# Designing a minibinder against Gp34.24

The chosen site on Gp34.24 mixes two kinds of chemistry. Its helices and loops present aromatic and aliphatic side chains, interspersed with glutamates and arginines. A binder must cover the nonpolar surface while accommodating charges that are costly to strip of water.

Target sequence: MEKLHDAQYLTHDLIELTKAQSDALKNYFRHHDGDVYTAVGYICQNHGGLQGPGGAWGSLNEVPQSDLVQILLRGVYNVQPTYIQWLEERLEYFRGMEKEDKYETYGEVEILEEAIDRFQEAREQGTLY

Starting binder, 80 residues: MSILEEIRELAESADVSEEDVEEFIEENFGGDESLQRAARREVKKAPKRARLKLLAFLATIKDPSLEREAEEVVEERERR

Modelled complex:
């Protein structure tokens, strides 16, 4: 079951998936009992029309078939954070830098706080998901 | 012209002027006045040498996928 791992570190040679695509891929791989050859074979026959239970694999159709095959054969890929997750992670990073005397910061915390507030306001108004 | 290409062009300049900052913010953040005000306020507080770094940071707010490339542009400029 540990043959497929999302990487927390960015290595620039790994294919990047969205969170939704990563969740779909994990579901897909589990559905094939973690069997790399079965999972690759099914993609080669069905990519472009992947559905799965309740349409769980639909977001994988947006990933190039060769990328999915490469991910399954390598057993590792990168996951992009959602926009709000990225903003919050960057905010934590810059707040940490402000506590250390050897790093100069120039208002990144204030800008990130504003961006997060604007994002949350837009979600409440229904202009973003 | 992409926001990354704008950052690269600004990095080639000897200095990033106040006019460059205003143009960048207006072109790339038009439609969100509160974020524009925050960005202008913080860039105005920062020393002139930090302007490129802050504009590159703002580019990543607009598009997080640019983070690595924007950081590389700033690092190359700071080595000069």
């Amino acid at each position: 079951m540990e043959k497929l791992h999302d990487a927390q570190y960015l290595t620039h040679d790994l294919i990047e998936l969205t969170k939704a695509q990563s969740d779909a891929l994990k579901n897909y791989f589990r559905h094939h009992d973690g069997d790399v050859y079965t999972a690759v074979g099914y993609i080669c026959q069905n990519h472009g029309g992947l559905q799965g239970p309740g349409g769980a694999w639909g977001s994988l159709n947006e990933v190039p078939q060769s990328d999915l095959v490469q991910i399954l054969l390598r057993g590792v890929y990168n996951v992009q954070p959602t926009y709000i997750q990225w903003l919050e992670e960057r905010l934590e990073y810059f707040r940490g830098m402000e506590k250390e005397d050897k790093y100069e910061t120039y208002g990144e915390v204030e800008i990130l706080e504003e961006a997060i507030d604007r994002f949350q306001e837009a979600r409440e108004q229904g202009t973003l998901y | 012209m992409s926001i990354l290409e704008e950052i690269r062009e600004l990095a080639e300049s000897a200095d990033v002027s106040e006019e460059d900052v205003e143009e960048f913010i207006e072109e790339n953040f038009g439609g969100d006045e509160s974020l524009q005000r925050a960005a202008r306020r913080e860039v105005k507080k920062a020393p002139k040498r930090a302007r490129l770094k802050l504009l590159a940071f703002l580019a990543t707010i607009k598009d997080p996928s640019l983070e690595r490339e924007a950081e590389e542009v700033v690092e190359e400029r700071e080595r000069r």

All structures and outcomes here are computed, with each verdict resting on a predicted score for the interface and none on a measurement. Every variant is built from the working design, the best so far, and compared with it. Mutations are always in the binder.

## E42A/A46G/T60A

In the starting binder, Glu42 of helix 3 lies against the target's Gly107, Glu110 and Ile111. Ala46, in a loop, touches target Tyr106, and Thr60 of helix 4 touches target Trp86. With all three shortened, the modelled interaction gets much weaker.

No reliable pose emerges. Lost packing and a more flexible loop are plausible causes, but they cannot be separated.

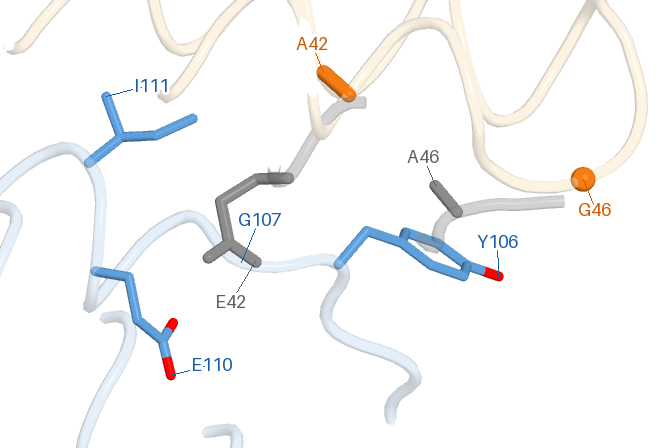
E42A and A46G overlaid on the earlier pose near target Tyr106, Gly107, Glu110 and Ile111, with old side chains gray, new ones orange and target residues blue. The close-ups each come from a single predicted structure, whose polar contacts are dashed; the text follows the consensus of the predictions, so the two can differ.

## L35Y/P47G/R68Y

Leu35 of helix 3 rests on the target's Glu114 and Ala115, loop residue Pro47 meets target Tyr106, and Arg68 of helix 5 hydrogen-bonds to target His12. The variant is far inferior by the score.

Its placement is too uncertain to read contacts from. Tyrosine may crowd position 35, or glycine may loosen the loop.

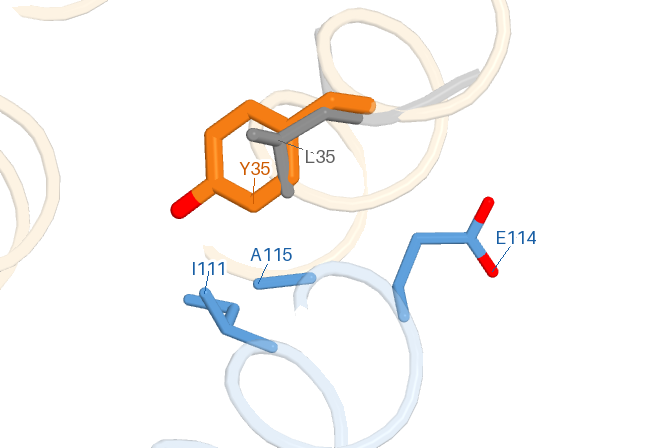
L35Y laid onto the earlier pose beside target Ile111, Glu114 and Ala115.

## E42M/F57V/E67L

Glu42 sits beside the like-charged target Glu110. Phe57 of helix 4 nestles among the target's Phe94, Glu108, Ile111 and Leu112, while Glu67 of helix 5 hydrogen-bonds to target Trp86 and pairs with Arg90. These mutations leave the modelled interaction far weaker.

Again there is no dependable pose. Valine cannot fill a phenyl ring's space and leucine cannot form a salt bridge, so either could contribute.

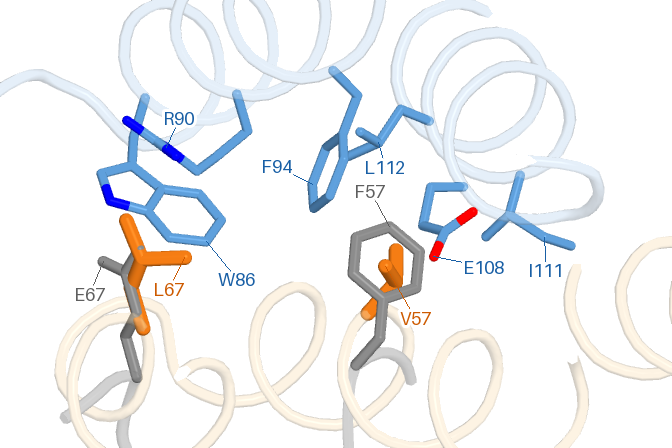
F57V and E67L with target Trp86, Arg90, Phe94, Glu108, Ile111 and Leu112.

## A50V

Ala50, in helix 4, touches the target's Tyr106. With valine here, the score is essentially unchanged.

Val50 meets the same ring, the binder's Arg49 adds a hydrogen bond to it, and binder Asp32 settles against target Arg118. The extra bulk appears tolerated but unrewarded, and the starting sequence remains the working design.

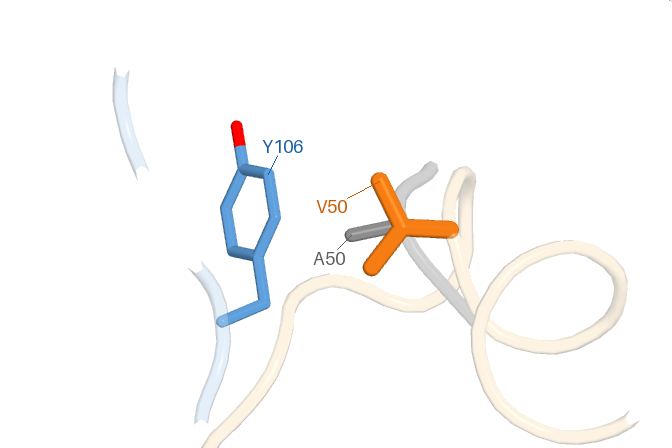
A50V beside target Tyr106.

## E42R

This mutation reverses the charge of Glu42, which contacts the target's Gly107, Glu110 and Ile111. The variant is superior by the score and becomes the working design.

Arg42 keeps those neighbours and forms a salt bridge with Glu110. Its long side chain probably preserves the packing while turning repulsion into attraction. As the only mutation, it can take the credit.

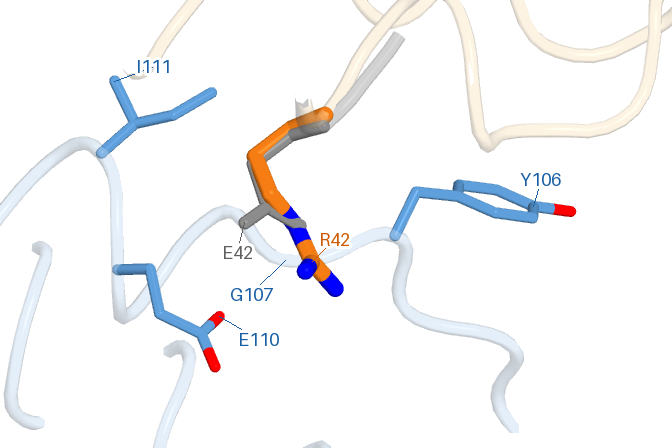
E42R among target Tyr106, Gly107, Glu110 and Ile111.

## L35Y/E67F/E71S

Leu35 contacts the target's Glu114 and Ala115, Glu67 pairs with target Arg90, and Glu71 has no consistent partner. The modelled interaction weakens sharply.

Phe67 reaches the target's Thr82, Tyr83 and Trp86, Ser71 touches Trp86, and Tyr35 trades Ala115 for Arg118. The binder moves, losing the links from its Ser34 and Ala38 to target Glu114 and from its Arg49 to target Glu104. The new aromatic contacts seem to come at the expense of the wider fit.

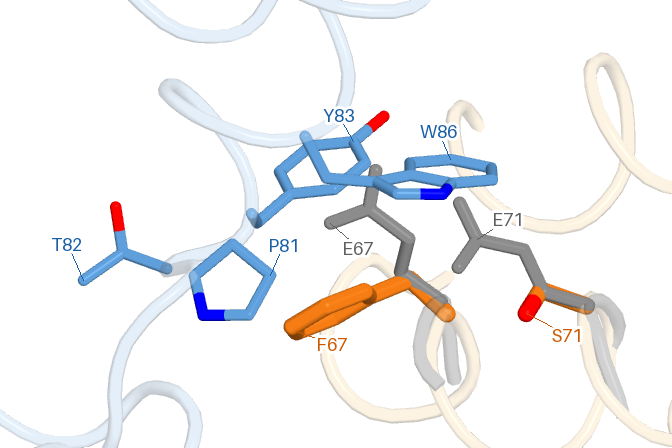
E67F and E71S near target Pro81, Thr82, Tyr83 and Trp86, with the old binder laid onto the new pose.

## D32N/S34A/K53R

Loop residue Asp32 forms a salt bridge with the target's Arg118, Ser34 of helix 3 hydrogen-bonds to target Glu114, and Lys53 of helix 4 grazes target Tyr106. The modelled interaction gets stronger, so all three mutations join the working design.

Asn32 only brushes the target's Arg118 and Tyr129, Ala34 lies against Glu114 and Arg118, and Arg53 still just grazes Tyr106. The binder's Arg41 gains a salt bridge to target Glu110. That pairing, and alanine's preference for helices, may outweigh the lost polar bonds, though no mutation is isolated.

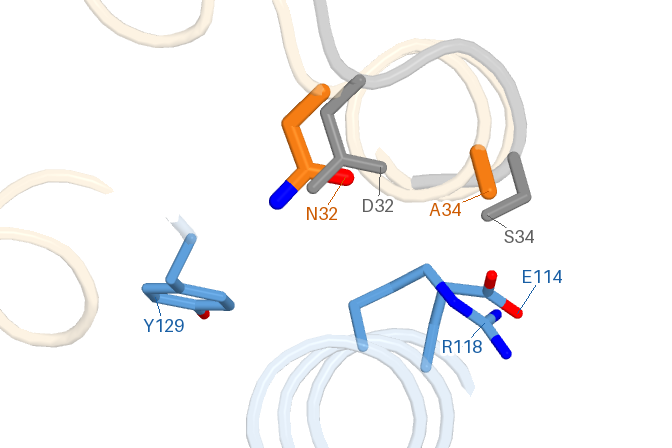
S34A and D32N with target Glu114, Arg118 and Tyr129.

## I7L/T60K/E67A

Ile7 of helix 1 makes no lasting target contact. Thr60 and Glu67 both lean on the target's Trp86, and Glu67 also hydrogen-bonds to it and pairs with Arg90. By the score, this variant is greatly inferior.

Leu7 stays off the interface and Lys60 still touches Trp86, but Ala67 loses its partners, and binder Ala34 leaves target Arg118. Removing an acid while adding a base in the region of Arg90 is a likely problem.

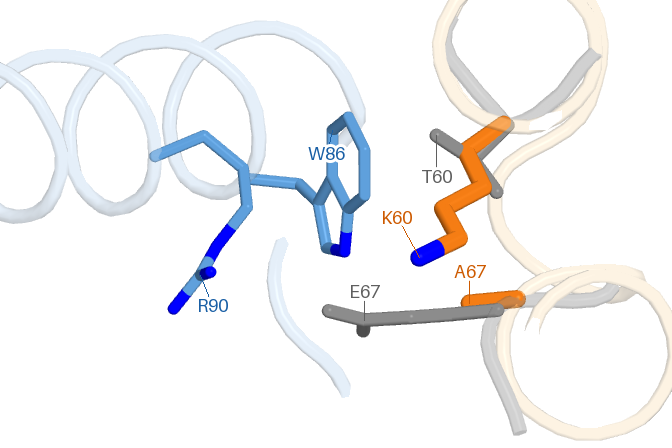
E67A and T60K near target Trp86 and Arg90.

## N32D/R42Y/P47Y

Asn32 skims the target's Arg118 and Tyr129, Arg42 pairs with target Glu110, and Pro47 rests on target Tyr106. The result is a much weaker modelled interaction.

No trustworthy pose is found. Aspartate at 32 was compatible with binding in earlier models, so suspicion falls on the tyrosines, which remove a charge pair and a loop constraint.

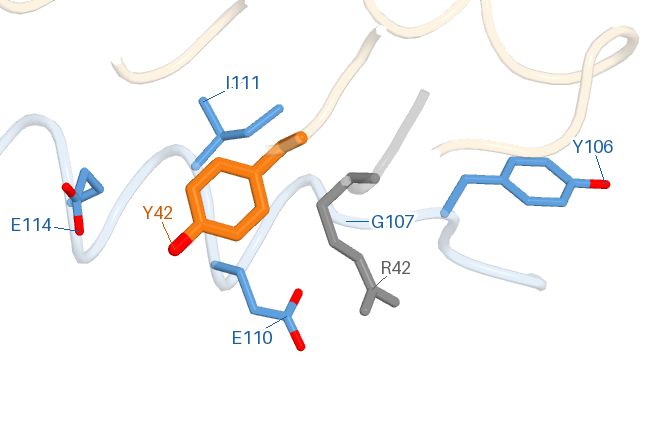
R42Y with target Tyr106, Gly107, Glu110, Ile111 and Glu114.

## L54F

Leu54 of helix 4 fits against the target's Tyr106 and Glu108. Phenylalanine is inferior by the score.

Phe54 contacts target Ile111 instead of either former partner. The rigid ring probably cannot sit where leucine does, so extra hydrophobic surface does not help.

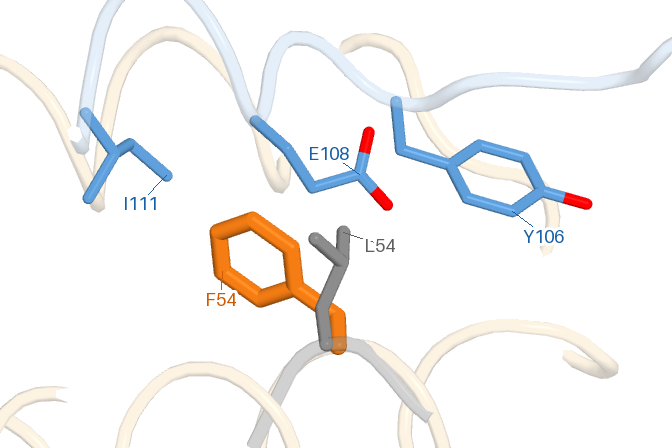
L54F among target Tyr106, Glu108 and Ile111.

## E27S/Q36K/A38V

Glu27 of helix 2 and Gln36 of helix 3 have no stable target contacts, while Ala38 touches target Glu114. This combination is superior by the score and is carried forward as the working design.

Val38 spans the target's Glu110, Ile111 and Glu114, and binder Asn32 now rests on target Arg118. Valine plausibly fills spare room. Ser27 and Lys36 stay clear of the target, but they make the binder less negative and might also help near this acidic patch.

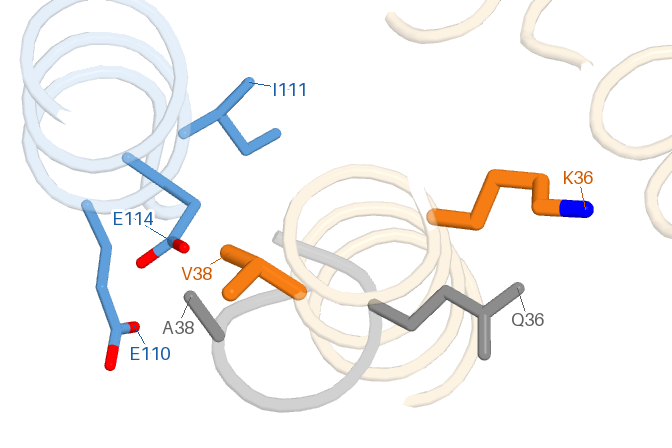
A38V and Q36K with target Glu110, Ile111 and Glu114.

## N32G/L35P/R42E

Asn32 touches the target's Arg118, Leu35 meets target Glu114 and Ala115, and Arg42 pairs with target Glu110. Here the modelled interaction becomes far weaker.

Glu42 again faces a like charge, and Pro35, now against target Ile111 and Glu114, may distort helix 3. Binder Ala34 loses Glu114. New hydrogen bonds from the binder's Gly32 backbone, Arg49 and Arg53 to target Arg118, Tyr106 and Tyr103, respectively, evidently do not compensate.

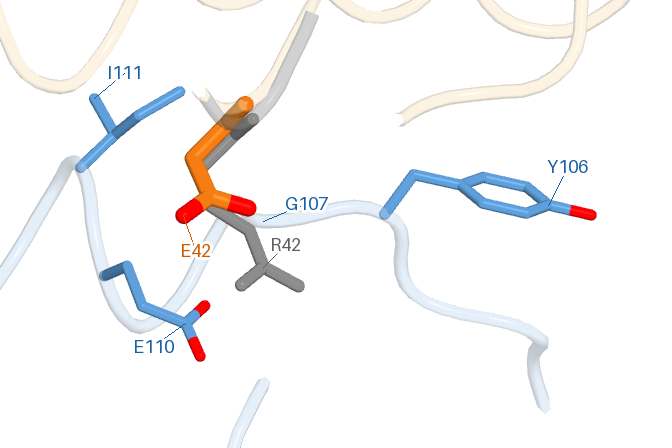
R42E near target Tyr106, Gly107, Glu110 and Ile111.

## A34F/F57R/D63M

Ala34 lies against the target's Glu114 and Arg118, Phe57 occupies the patch around target Phe94, Ile111 and Leu112, and loop residue Asp63 has no regular partner. The score marks this variant as far inferior.

The prediction settles on no convincing pose. Burying arginine among mostly nonpolar groups would be costly, although the bulk of Phe34 could also interfere.

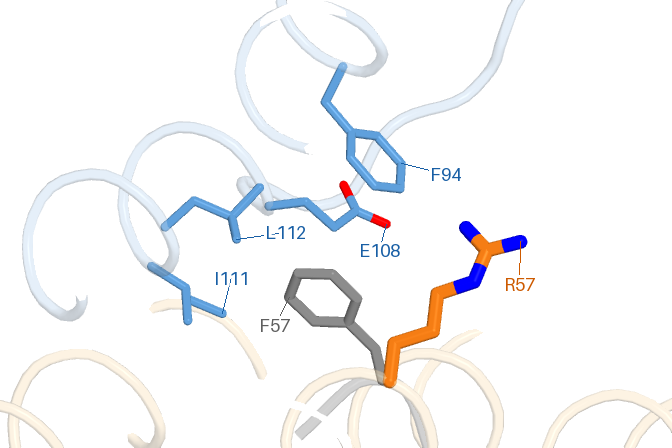
F57R laid onto the earlier pose among target Phe94, Glu108, Ile111 and Leu112.

## V38Y/D63N/E67W

Val38 covers the target's Glu110, Ile111 and Glu114, Asp63 lacks a steady contact, and Glu67 touches target Trp86 and pairs with Arg90. A large weakening of the modelled interaction follows.

Tyr38 retains only Glu114, Trp67 scarcely reaches Trp86, and Asn63 stays unengaged. The binder shifts, separating its Asn32, Ala34 and Arg42 from target Arg118, Glu114 and Gly107, respectively. Oversized rings and the lost salt bridge could both be responsible.

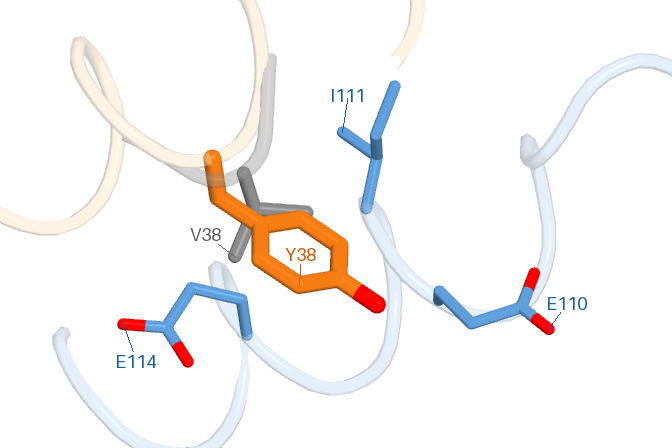
V38Y beside target Glu110, Ile111 and Glu114.

## N32S/R49Q/L54I

Asn32 rests on the target's Arg118, Arg49 of helix 4 pairs with target Glu104, and Leu54 meets target Tyr106 and Glu108. The modelled interaction gets weaker.

Ser32 hardly reaches Arg118, Gln49 has no steady partner, and Ile54 keeps only Tyr106, which binder Ala46 no longer touches. Several modest losses probably add up.

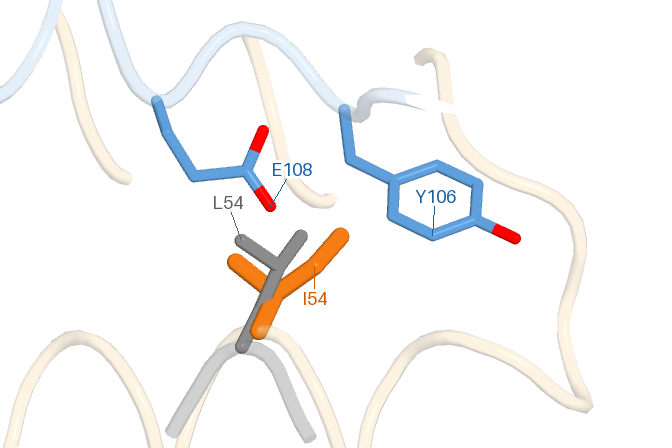
L54I with target Tyr106 and Glu108.

## P64K

Pro64, in helix 5, lies against the target's Tyr83 and Trp86. Lysine makes the design far inferior by the score.

Lys64 still touches both rings and adds a hydrogen bond to the backbone of target Pro81, so the contacts do not explain the drop. Proline's rigidity may help position the helix.

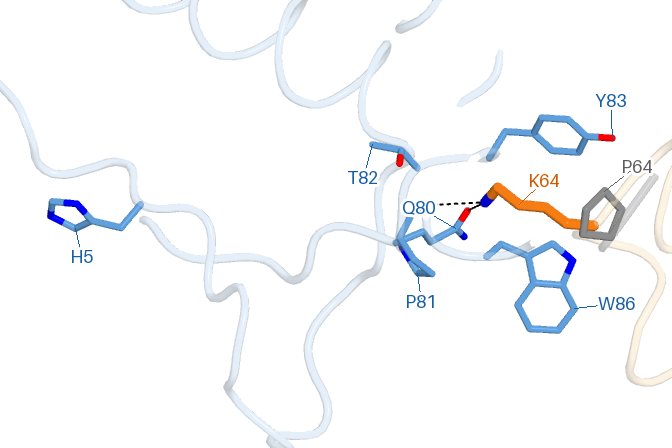
P64K with target His5, Gln80, Pro81, Thr82, Tyr83 and Trp86.

## The resulting design

The best design carries E27S/D32N/S34A/Q36K/A38V/E42R/K53R. It is far superior to the start by the score, and its interface is predicted with confidence.

Final sequence: MSILEEIRELAESADVSEEDVEEFIESNFGGNEALKRVARRRVKKAPKRARLRLLAFLATIKDPSLEREAEEVVEERERR

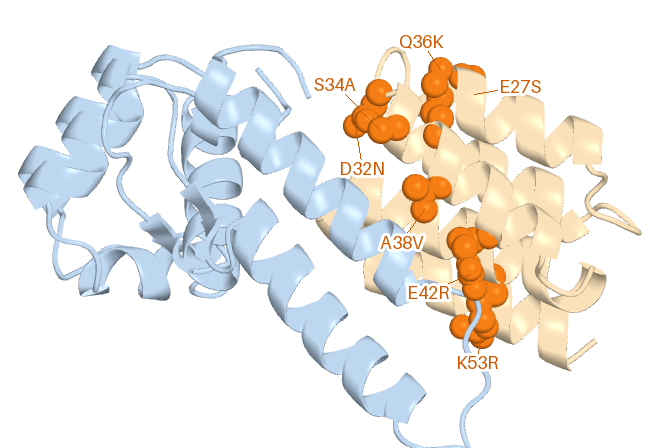
The whole final complex, with the target pale blue, the binder pale orange and side chains that differ from the start as orange spheres.

## What this target wants

The predictions favor a nonpolar core flanked by complementary charges. The binder's Phe57, Leu58 and Ile61 cover the target's Leu87, Phe94, Ile111 and Leu112, and the Ile61 backbone hydrogen-bonds to target Tyr83. Binder Leu54, Ala46, Pro47 and Ala50 gather around target Tyr106, while binder Thr60 and Pro64 meet target Trp86. Single mutations support leucine over phenylalanine at 54 and proline over lysine at 64, with alanine or valine acceptable at 50.

Among the charges, the clearest preference is for arginine at binder position 42, which joins Arg41 opposite target Glu110. Evidence from combined mutations also favors keeping binder Arg49 opposite target Glu104 and binder Glu67 opposite target Arg90, with compact aliphatic residues along helix 3: Ala34, Leu35 and Val38.

The models argue against an acid facing Glu110. More tentatively, they disfavor aromatic rings or proline on the contact face of helix 3, a small or charged residue at 57, and replacing Pro47 or Glu67.